User: A tryptophan on a strand, with two phenylalanines for company, marks a site on the bacterial Immunity protein Imm33 domain-containing protein. I have a nanobody design aimed at it.

Target: MGLGASIVSNNILRNKANIKWIFREDSVDELDNGWRFFSKIDTEEYLSHSENMSVCDWSTIVEIESAVLSIFNVPIGTELILIYEGEKKYFLDSNTGEKIF

Starting nanobody: EVQLVESGGGVVQPGRSLRLSCAASGFVFSYKTLHWVRQAPGKGLEWIGRIGTDGTTNYNPSLKSLVTISRDDSTNTLYLQMNSLRAEDTAIYYCARSRPFSDYAQYWGKGTLVTVSS

Predicted starting complex, target first:
């Protein structure tokens, strides 16, 4: 499975909201895998404070939301939105609006 | 192709107000954070502010009382309202976009020149 650690909103880790925003970016150090997961309730103000985010491994994210298994290999620069429609879940490319998975 | 096109610049008298627009195309506007940045002649870039996907704004503290940023997602348009313009507000004004929750814009418009002169 993926190596290193991701930056994740505490609203996700504390089960307050579902994952919505997903980014794969350049790593800032060797432990950082470049993944960023933010929730549907996160605001610019909330996430401007580093204490509202945590670092966690990929397996933890998969336990919270198994749909992320389908996106593991997307390239750096990818920006996604996870959509929940009834019992369906799918990803949109946030640049184009096109469904990917 | 991603495009950001600023408009509304020109020559204005000191003390007047001006509203700039930025027309966006080639991406899903409602999923992006938008920024205004300016550059006065001979000076570096000065960040004015941003507006997030939920409409939340953040401003450069030195400009906060003088400017208002708004967005209209139905027309893919970003706005900058500037009040009580002074000569030091003469600059090229750029709109830019970034992903949500980032201060670092990756795509920039060509800019629109605002000249404040009597």
């Amino acid at each position: 499975m993926g190596l290193g650690a991701s930056i994740v909103s505490n609203n996700i880790l504390r089960n307050k909201a579902n994952i919505k925003w997903i980014f794969r970016e350049d790593s800032v150090d060797e432990l950082d895998n470049g993944w960023r997961f933010f929730s549907k309730i996160d605001t610019e103000e909330y996430l401007s404070h580093s204490e509202n985010m945590s670092v966690c491994d990929w397996s933890t994210i998969v336990e919270i939301e198994s749909a992320v298994l389908s996106i593991f290999n997307v390239p750096i620069g990818t920006e996604l939105i996870l959509i929940y429609e009834g019992e369906k879940k799918y990803f949109l490319d946030s640049n184009t609006g096109e469904k990917i998975f | 192709e991603v495009q950001l096109v600023e408009s509304g610049g020109g020559v204005v008298q000191p003390g007047r107000s001006l509203r700039l627009s930025c027309a966006a195309s080639g991406f899903v506007f409602s999923y992006k954070t938008l920024h205004w940045v300016r550059q006065a002649p001979g000076k570096g870039l000065e960040w004015i502010g941003r507006i997030g996907t939920d409409g939340t704004t953040n401003y450069n503290p030195s400009l906060k009382s003088l400017v208002t940023i708004s967005r209209d997602d139905s027309t893919n348009t970003l706005y900058l309202q500037m009040n009580s313009l002074r000569a030091e507000d003469t600059a090229i004004y750029y709109c830019a976009r970034s992903r949500p929750f980032s201060d670092y814009a990756q795509y920039w418009g060509k800019g629109t020149l605002v000249t404040v002169s009597s």

How do they meet?

Model: Numbering sequentially along each chain, that tryptophan is target W21, and the phenylalanines are F23 and F38. The binder's CDR3 lies over them, its CDR1 reaches the target's S94 and N95 loop, and its CDR2 faces target E44 on a helix. All structures and outcomes here are predicted, and none is measured.

User: What does Y31→V/S102→H do to the nanobody?

Model: It is computed to be strongly unfavorable. In CDR1, Y31 rests against target W21, I81 and S94, while CDR3's S102 only grazes target E44. The mutant has no reliable pose. Valine probably cannot cover the ring's footprint, though the histidine may also contribute.

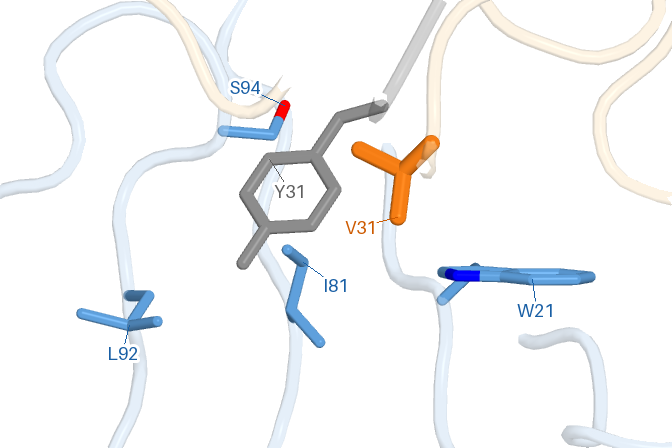
Y31→V beside target W21, I81 and S94, with the old side chain gray, the new one orange and target residues blue. Only one of the repeated predictions is pictured each time, with dashes for its possible hydrogen bonds; the discussion ignores those that don't recur across predictions.

User: And D54→S/F101→E?

Model: This pair is computed to be very unfavorable. D54 in CDR2 hardly meets target T43, but binder F101 nestles among target W21, F38, D42, T43, E44 and L47. No convincing complex emerges, plausibly because burying a carboxylate beside hydrophobic side chains is costly.

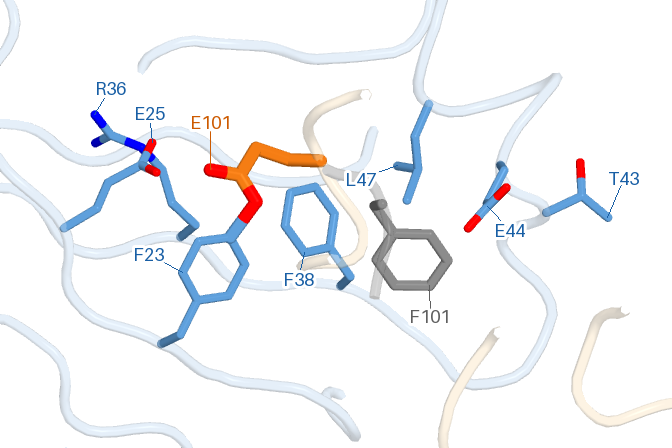
F101→E among target F38, T43, E44 and L47.

User: How about R50→N/P100→E?

Model: That is computed to be unfavorable by a wide margin. R50 in CDR2 forms a salt bridge with target E44, and P100 in CDR3 sits on target W21 and F23. The mutant's placement is uncertain, and either removing the positive charge or adding a negative one could be responsible.

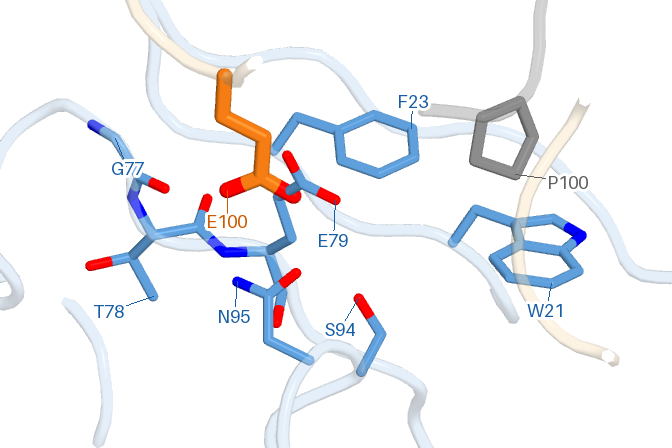
P100→E, overlaid on the earlier pose, near target W21, F23 and E79.

User: What happens with G52→K/R99→K?

Model: The mutant is computed to be unfavorable. Binder R99 lies against target F23 and pairs with E25, whereas K99 leans on target E79 instead. Binder position 52 loses its faint touch on target E44, and CDR1's contacts shift. Positive charge alone may be insufficient at 99.

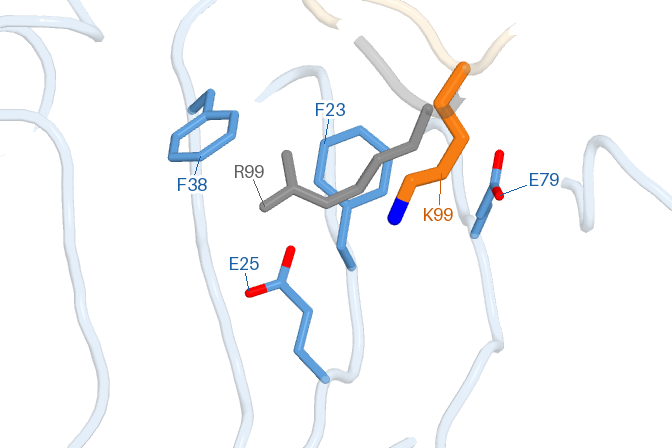
R99→K with target F23, E25 and E79.

User: What about D54→H/R97→S?

Model: It is computed to be roughly neutral, so the start remains the running best. Binder H54 gains a hydrogen bond to the backbone of target K40, while S97 in CDR3 gives up arginine's bond to target N95. The two may cancel, or neither may matter much.

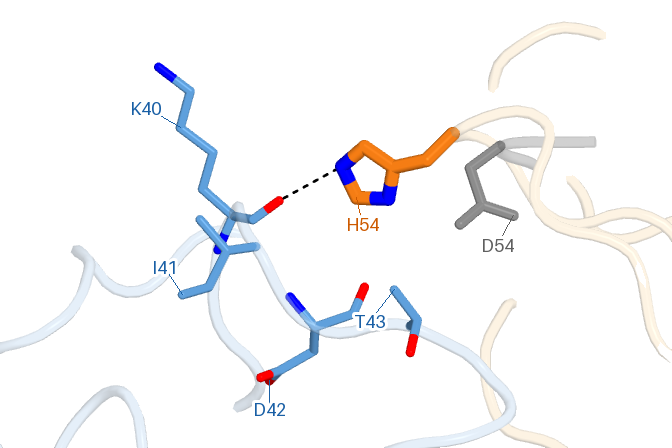
D54→H beside target K40, D42 and T43.

User: And V28→S/P100→K?

Model: Together they are computed to be highly unfavorable. V28 in CDR1 contacts target T96 and shares a backbone hydrogen bond with N95, but the mutant cannot be placed reliably. Lysine at binder 100, like glutamate, probably suits target W21 and F23 less than proline's compact, nonpolar ring.

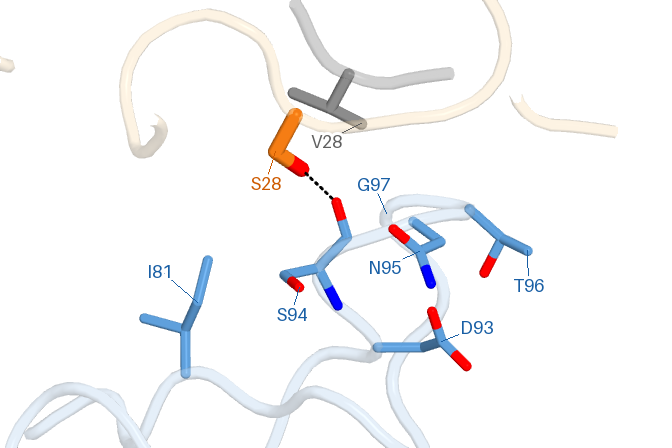
V28→S near target S94, N95 and T96.

User: How does K32→N/S102→D fare?

Model: It is computed to be severely unfavorable. K32 in CDR1 makes a salt bridge to target E79 and a hydrogen bond to N95. With no dependable mutant pose, I can only infer that dropping this cation and adding an acid near target E44 suit the acidic site poorly.

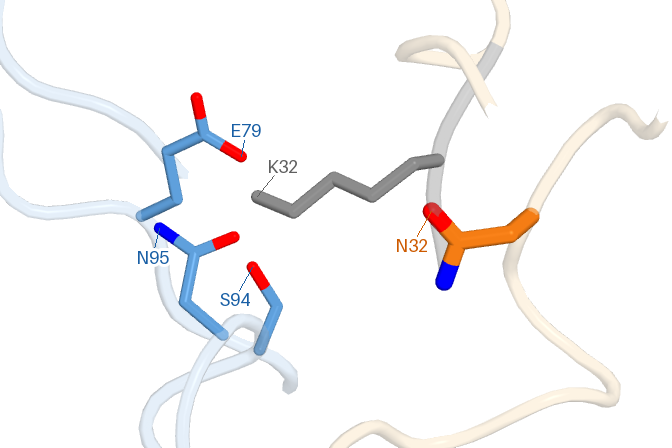
K32→N with target E79, S94 and N95.

User: What of V28→L/F29→M?

Model: This CDR1 pair is computed to be unfavorable. L28 touches target G97, giving up valine's contact with T96 and the backbone bond to N95. Position 29 has no consistent partner either way. Binder Y31 gains target L92, but binder T33 and R50 lose their bonds to target E44, suggesting a wider disturbance.

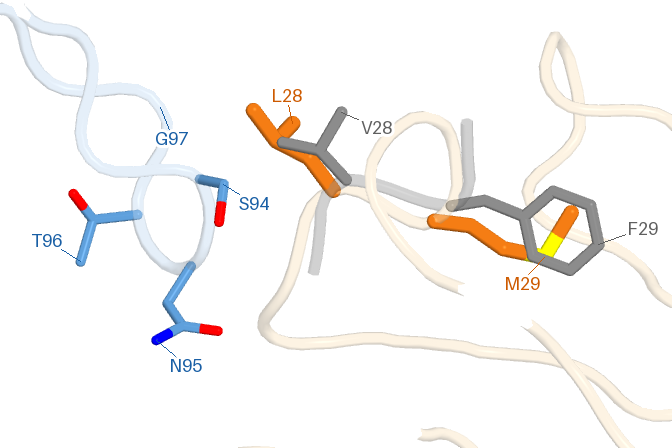
V28→L/F29→M near target N95, T96 and G97.

User: And F27→M/G52→I?

Model: The combination is computed to be favorable and becomes the running best. Before and after, binder 27 only skims the target's N95 loop, and binder 52 skims target E44. Binder V28 moves its backbone bond and packing to target S94, Y31 gains target L92, and T33 loses its bond to target E44. Similar CDR1 shifts accompany G52→K/R99→K, so they hardly explain the gain.

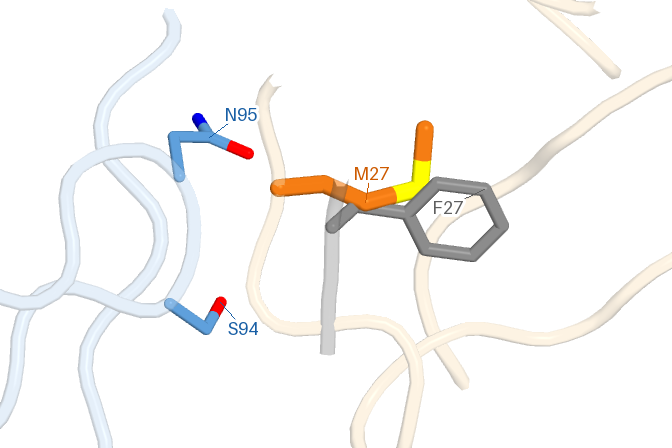
F27→M beside target S94 and N95.

User: On that background, what does P100→T/F101→V do?

Model: It is computed to be heavily unfavorable. Binder P100 and F101 together cover target W21, F23, F38 and L47, and the mutant finds no trustworthy pose. Two short, branched side chains presumably supply neither proline's rigidity nor phenylalanine's reach.

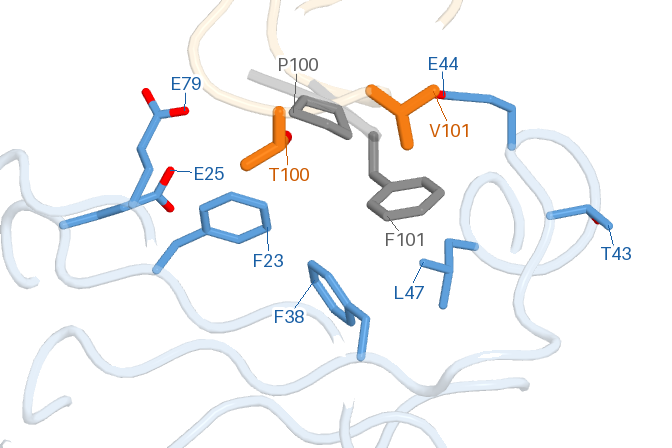
P100→T/F101→V, overlaid on the earlier pose, near target F23, F38 and L47.

User: How about Y31→M/R99→M?

Model: The effect is computed to be very unfavorable. Binder Y31 spans target W21, I81, L92 and S94, while binder R99 engages target F23 and E25. The new contacts are uncertain, but methionine offers neither a flat ring nor a charge.

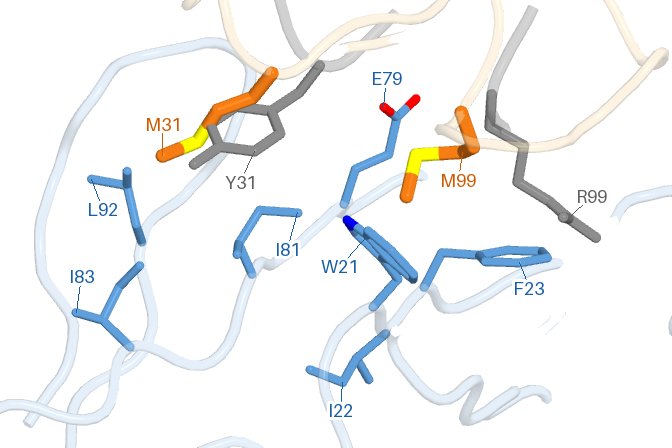
Y31→M/R99→M with target W21, F23, I81 and L92.

User: And R99→T/F101→W?

Model: This mutant is computed to be strongly unfavorable. T99 only brushes target E79, losing F23 and the E25 salt bridge. W101 covers target W21, F23, F38 and L47, but loses T43 and the backbone hydrogen bond to E44. Binder D103 takes over that bond, bringing like charges together, and binder Y31 leaves target S94. Aromatic packing apparently cannot compensate.

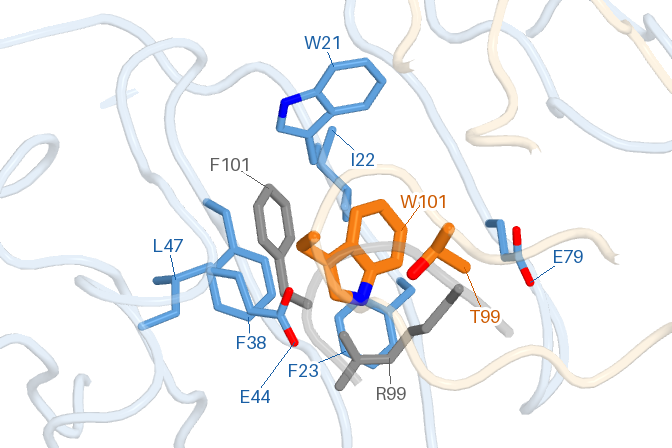
R99→T/F101→W among target W21, F23, F38, E44 and E79.

User: What about R99→D/F101→V?

Model: By a large margin, it is computed to be unfavorable. Aspartate replaces the arginine paired with target E25, and valine shrinks the side chain lying on target W21, F38 and L47. Repulsion and lost packing are plausible, although the pose is unresolved.

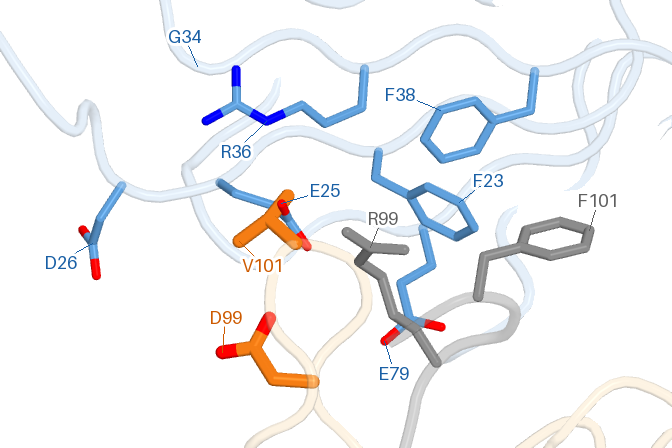
R99→D/F101→V, overlaid on the earlier pose, near target F23, E25 and F38.

User: How does S30→K/T33→V fare?

Model: It is computed to be favorable, and both CDR1 mutations join the running best. Neither serine nor lysine at 30 holds a target contact, and valine at 33 grazes target E44 just as threonine does. The contacts leave this gain unexplained.

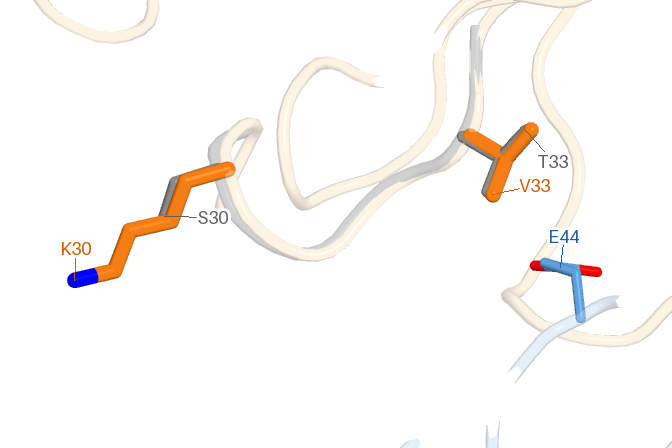
S30→K/T33→V with target E44.

User: And Y31→N/T53→V?

Model: That pair is computed to be highly unfavorable. T53 in CDR2 scarcely reaches target W21, whereas binder Y31 covers target W21, I81, L92 and S94. The mutant has no settled pose. Small, polar asparagine is the likelier culprit, since every mutant lacking this tyrosine fares badly.

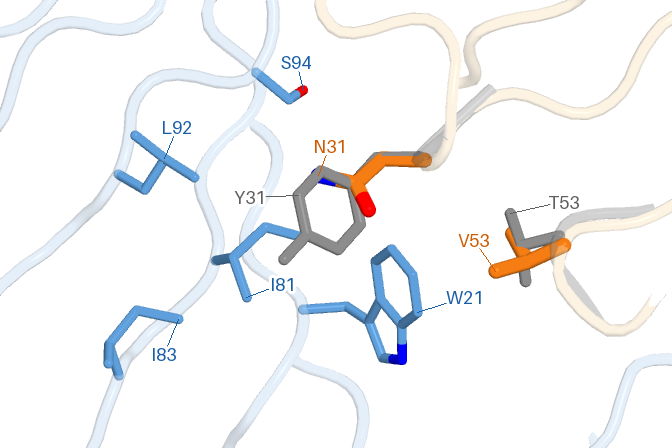
Y31→N/T53→V, overlaid on the earlier pose, near target W21, I81 and L92.

User: What does M27→F/A105→L do?

Model: The change is computed to be favorable, and both mutations carry forward. Restored F27 rests on target N95, which methionine only skims, while CDR3 position 105 makes no lasting contact before or after. Target E79 gains a hydrogen bond from binder Q106 and packing from R99, but loses a salt bridge with binder R97. R99 also stops packing against target E25, though their salt bridge stays. Leucine may act indirectly, but its share cannot be separated.

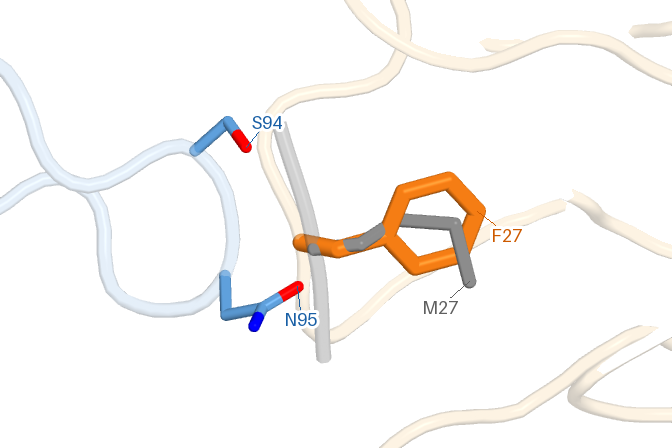
M27→F beside target S94 and N95.

User: And R50→K/F101→I?

Model: It is computed to be sharply unfavorable. K50 keeps the salt bridge to target E44. I101 contacts target W21, F23, F38 and L47, but loses T43 and E44, whose hydrogen bond passes to the backbone of binder D103. Binder R99 adds packing on target E25 and a bridge to E79. The resemblance to the F101→W mutant suggests that phenylalanine seats CDR3 particularly well.

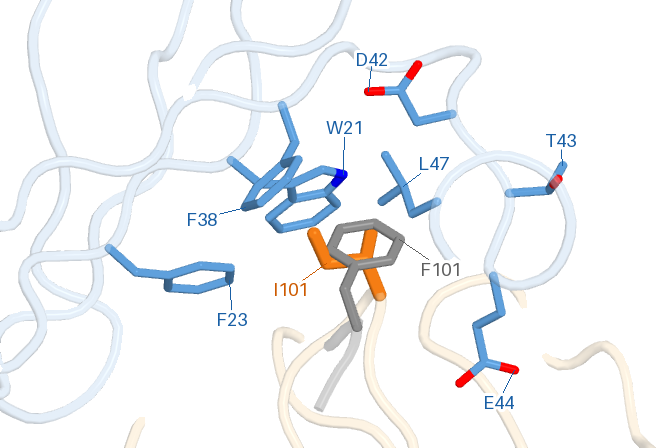
F101→I among target W21, F38, T43, E44 and L47.

User: Which design comes out best, and what does this target want?

Model: The best differs from the start by S30→K/T33→V/G52→I/A105→L. It is computed to be far more favorable, with a confidently predicted interface in which binder I52 packs against target E44.

Best design: EVQLVESGGGVVQPGRSLRLSCAASGFVFKYKVLHWVRQAPGKGLEWIGRIITDGTTNYNPSLKSLVTISRDDSTNTLYLQMNSLRAEDTAIYYCARSRPFSDYLQYWGKGTLVTVSS

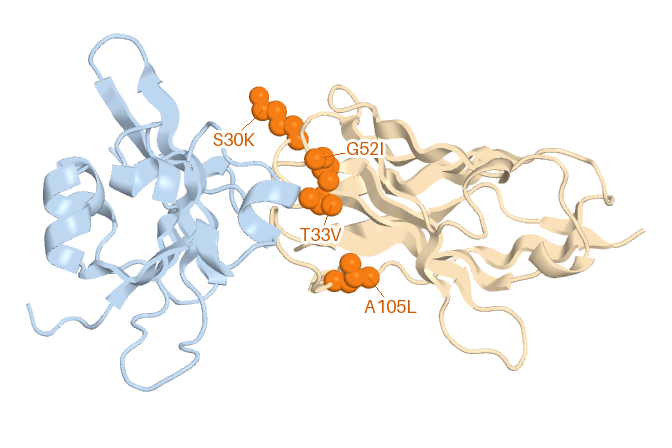
The whole final complex, target pale blue and binder pale orange, with side chains that differ from the start as orange spheres.

The predictions favor three binder rings around target W21: tyrosine at 31, extending to target I81 and L92; proline at 100, against target F23; and phenylalanine at 101, reaching target F38 and L47 with a backbone bond to E44. Around them, they favor cations facing the target's acids, with binder K32 at E79, R50 at E44 and R99 at E25. At the rim, the best model has binder F27 and V28 along the target's S94 and N95 loop, and hydrophobic side chains at binder 33, 52 and 105.

The predictions disfavor charges at binder 100 or 101, other hydrophobic shapes at 101, nonaromatic residues at 31, and replacing K32 or R99. Because the mutations come in pairs, each preference at a single position remains an inference.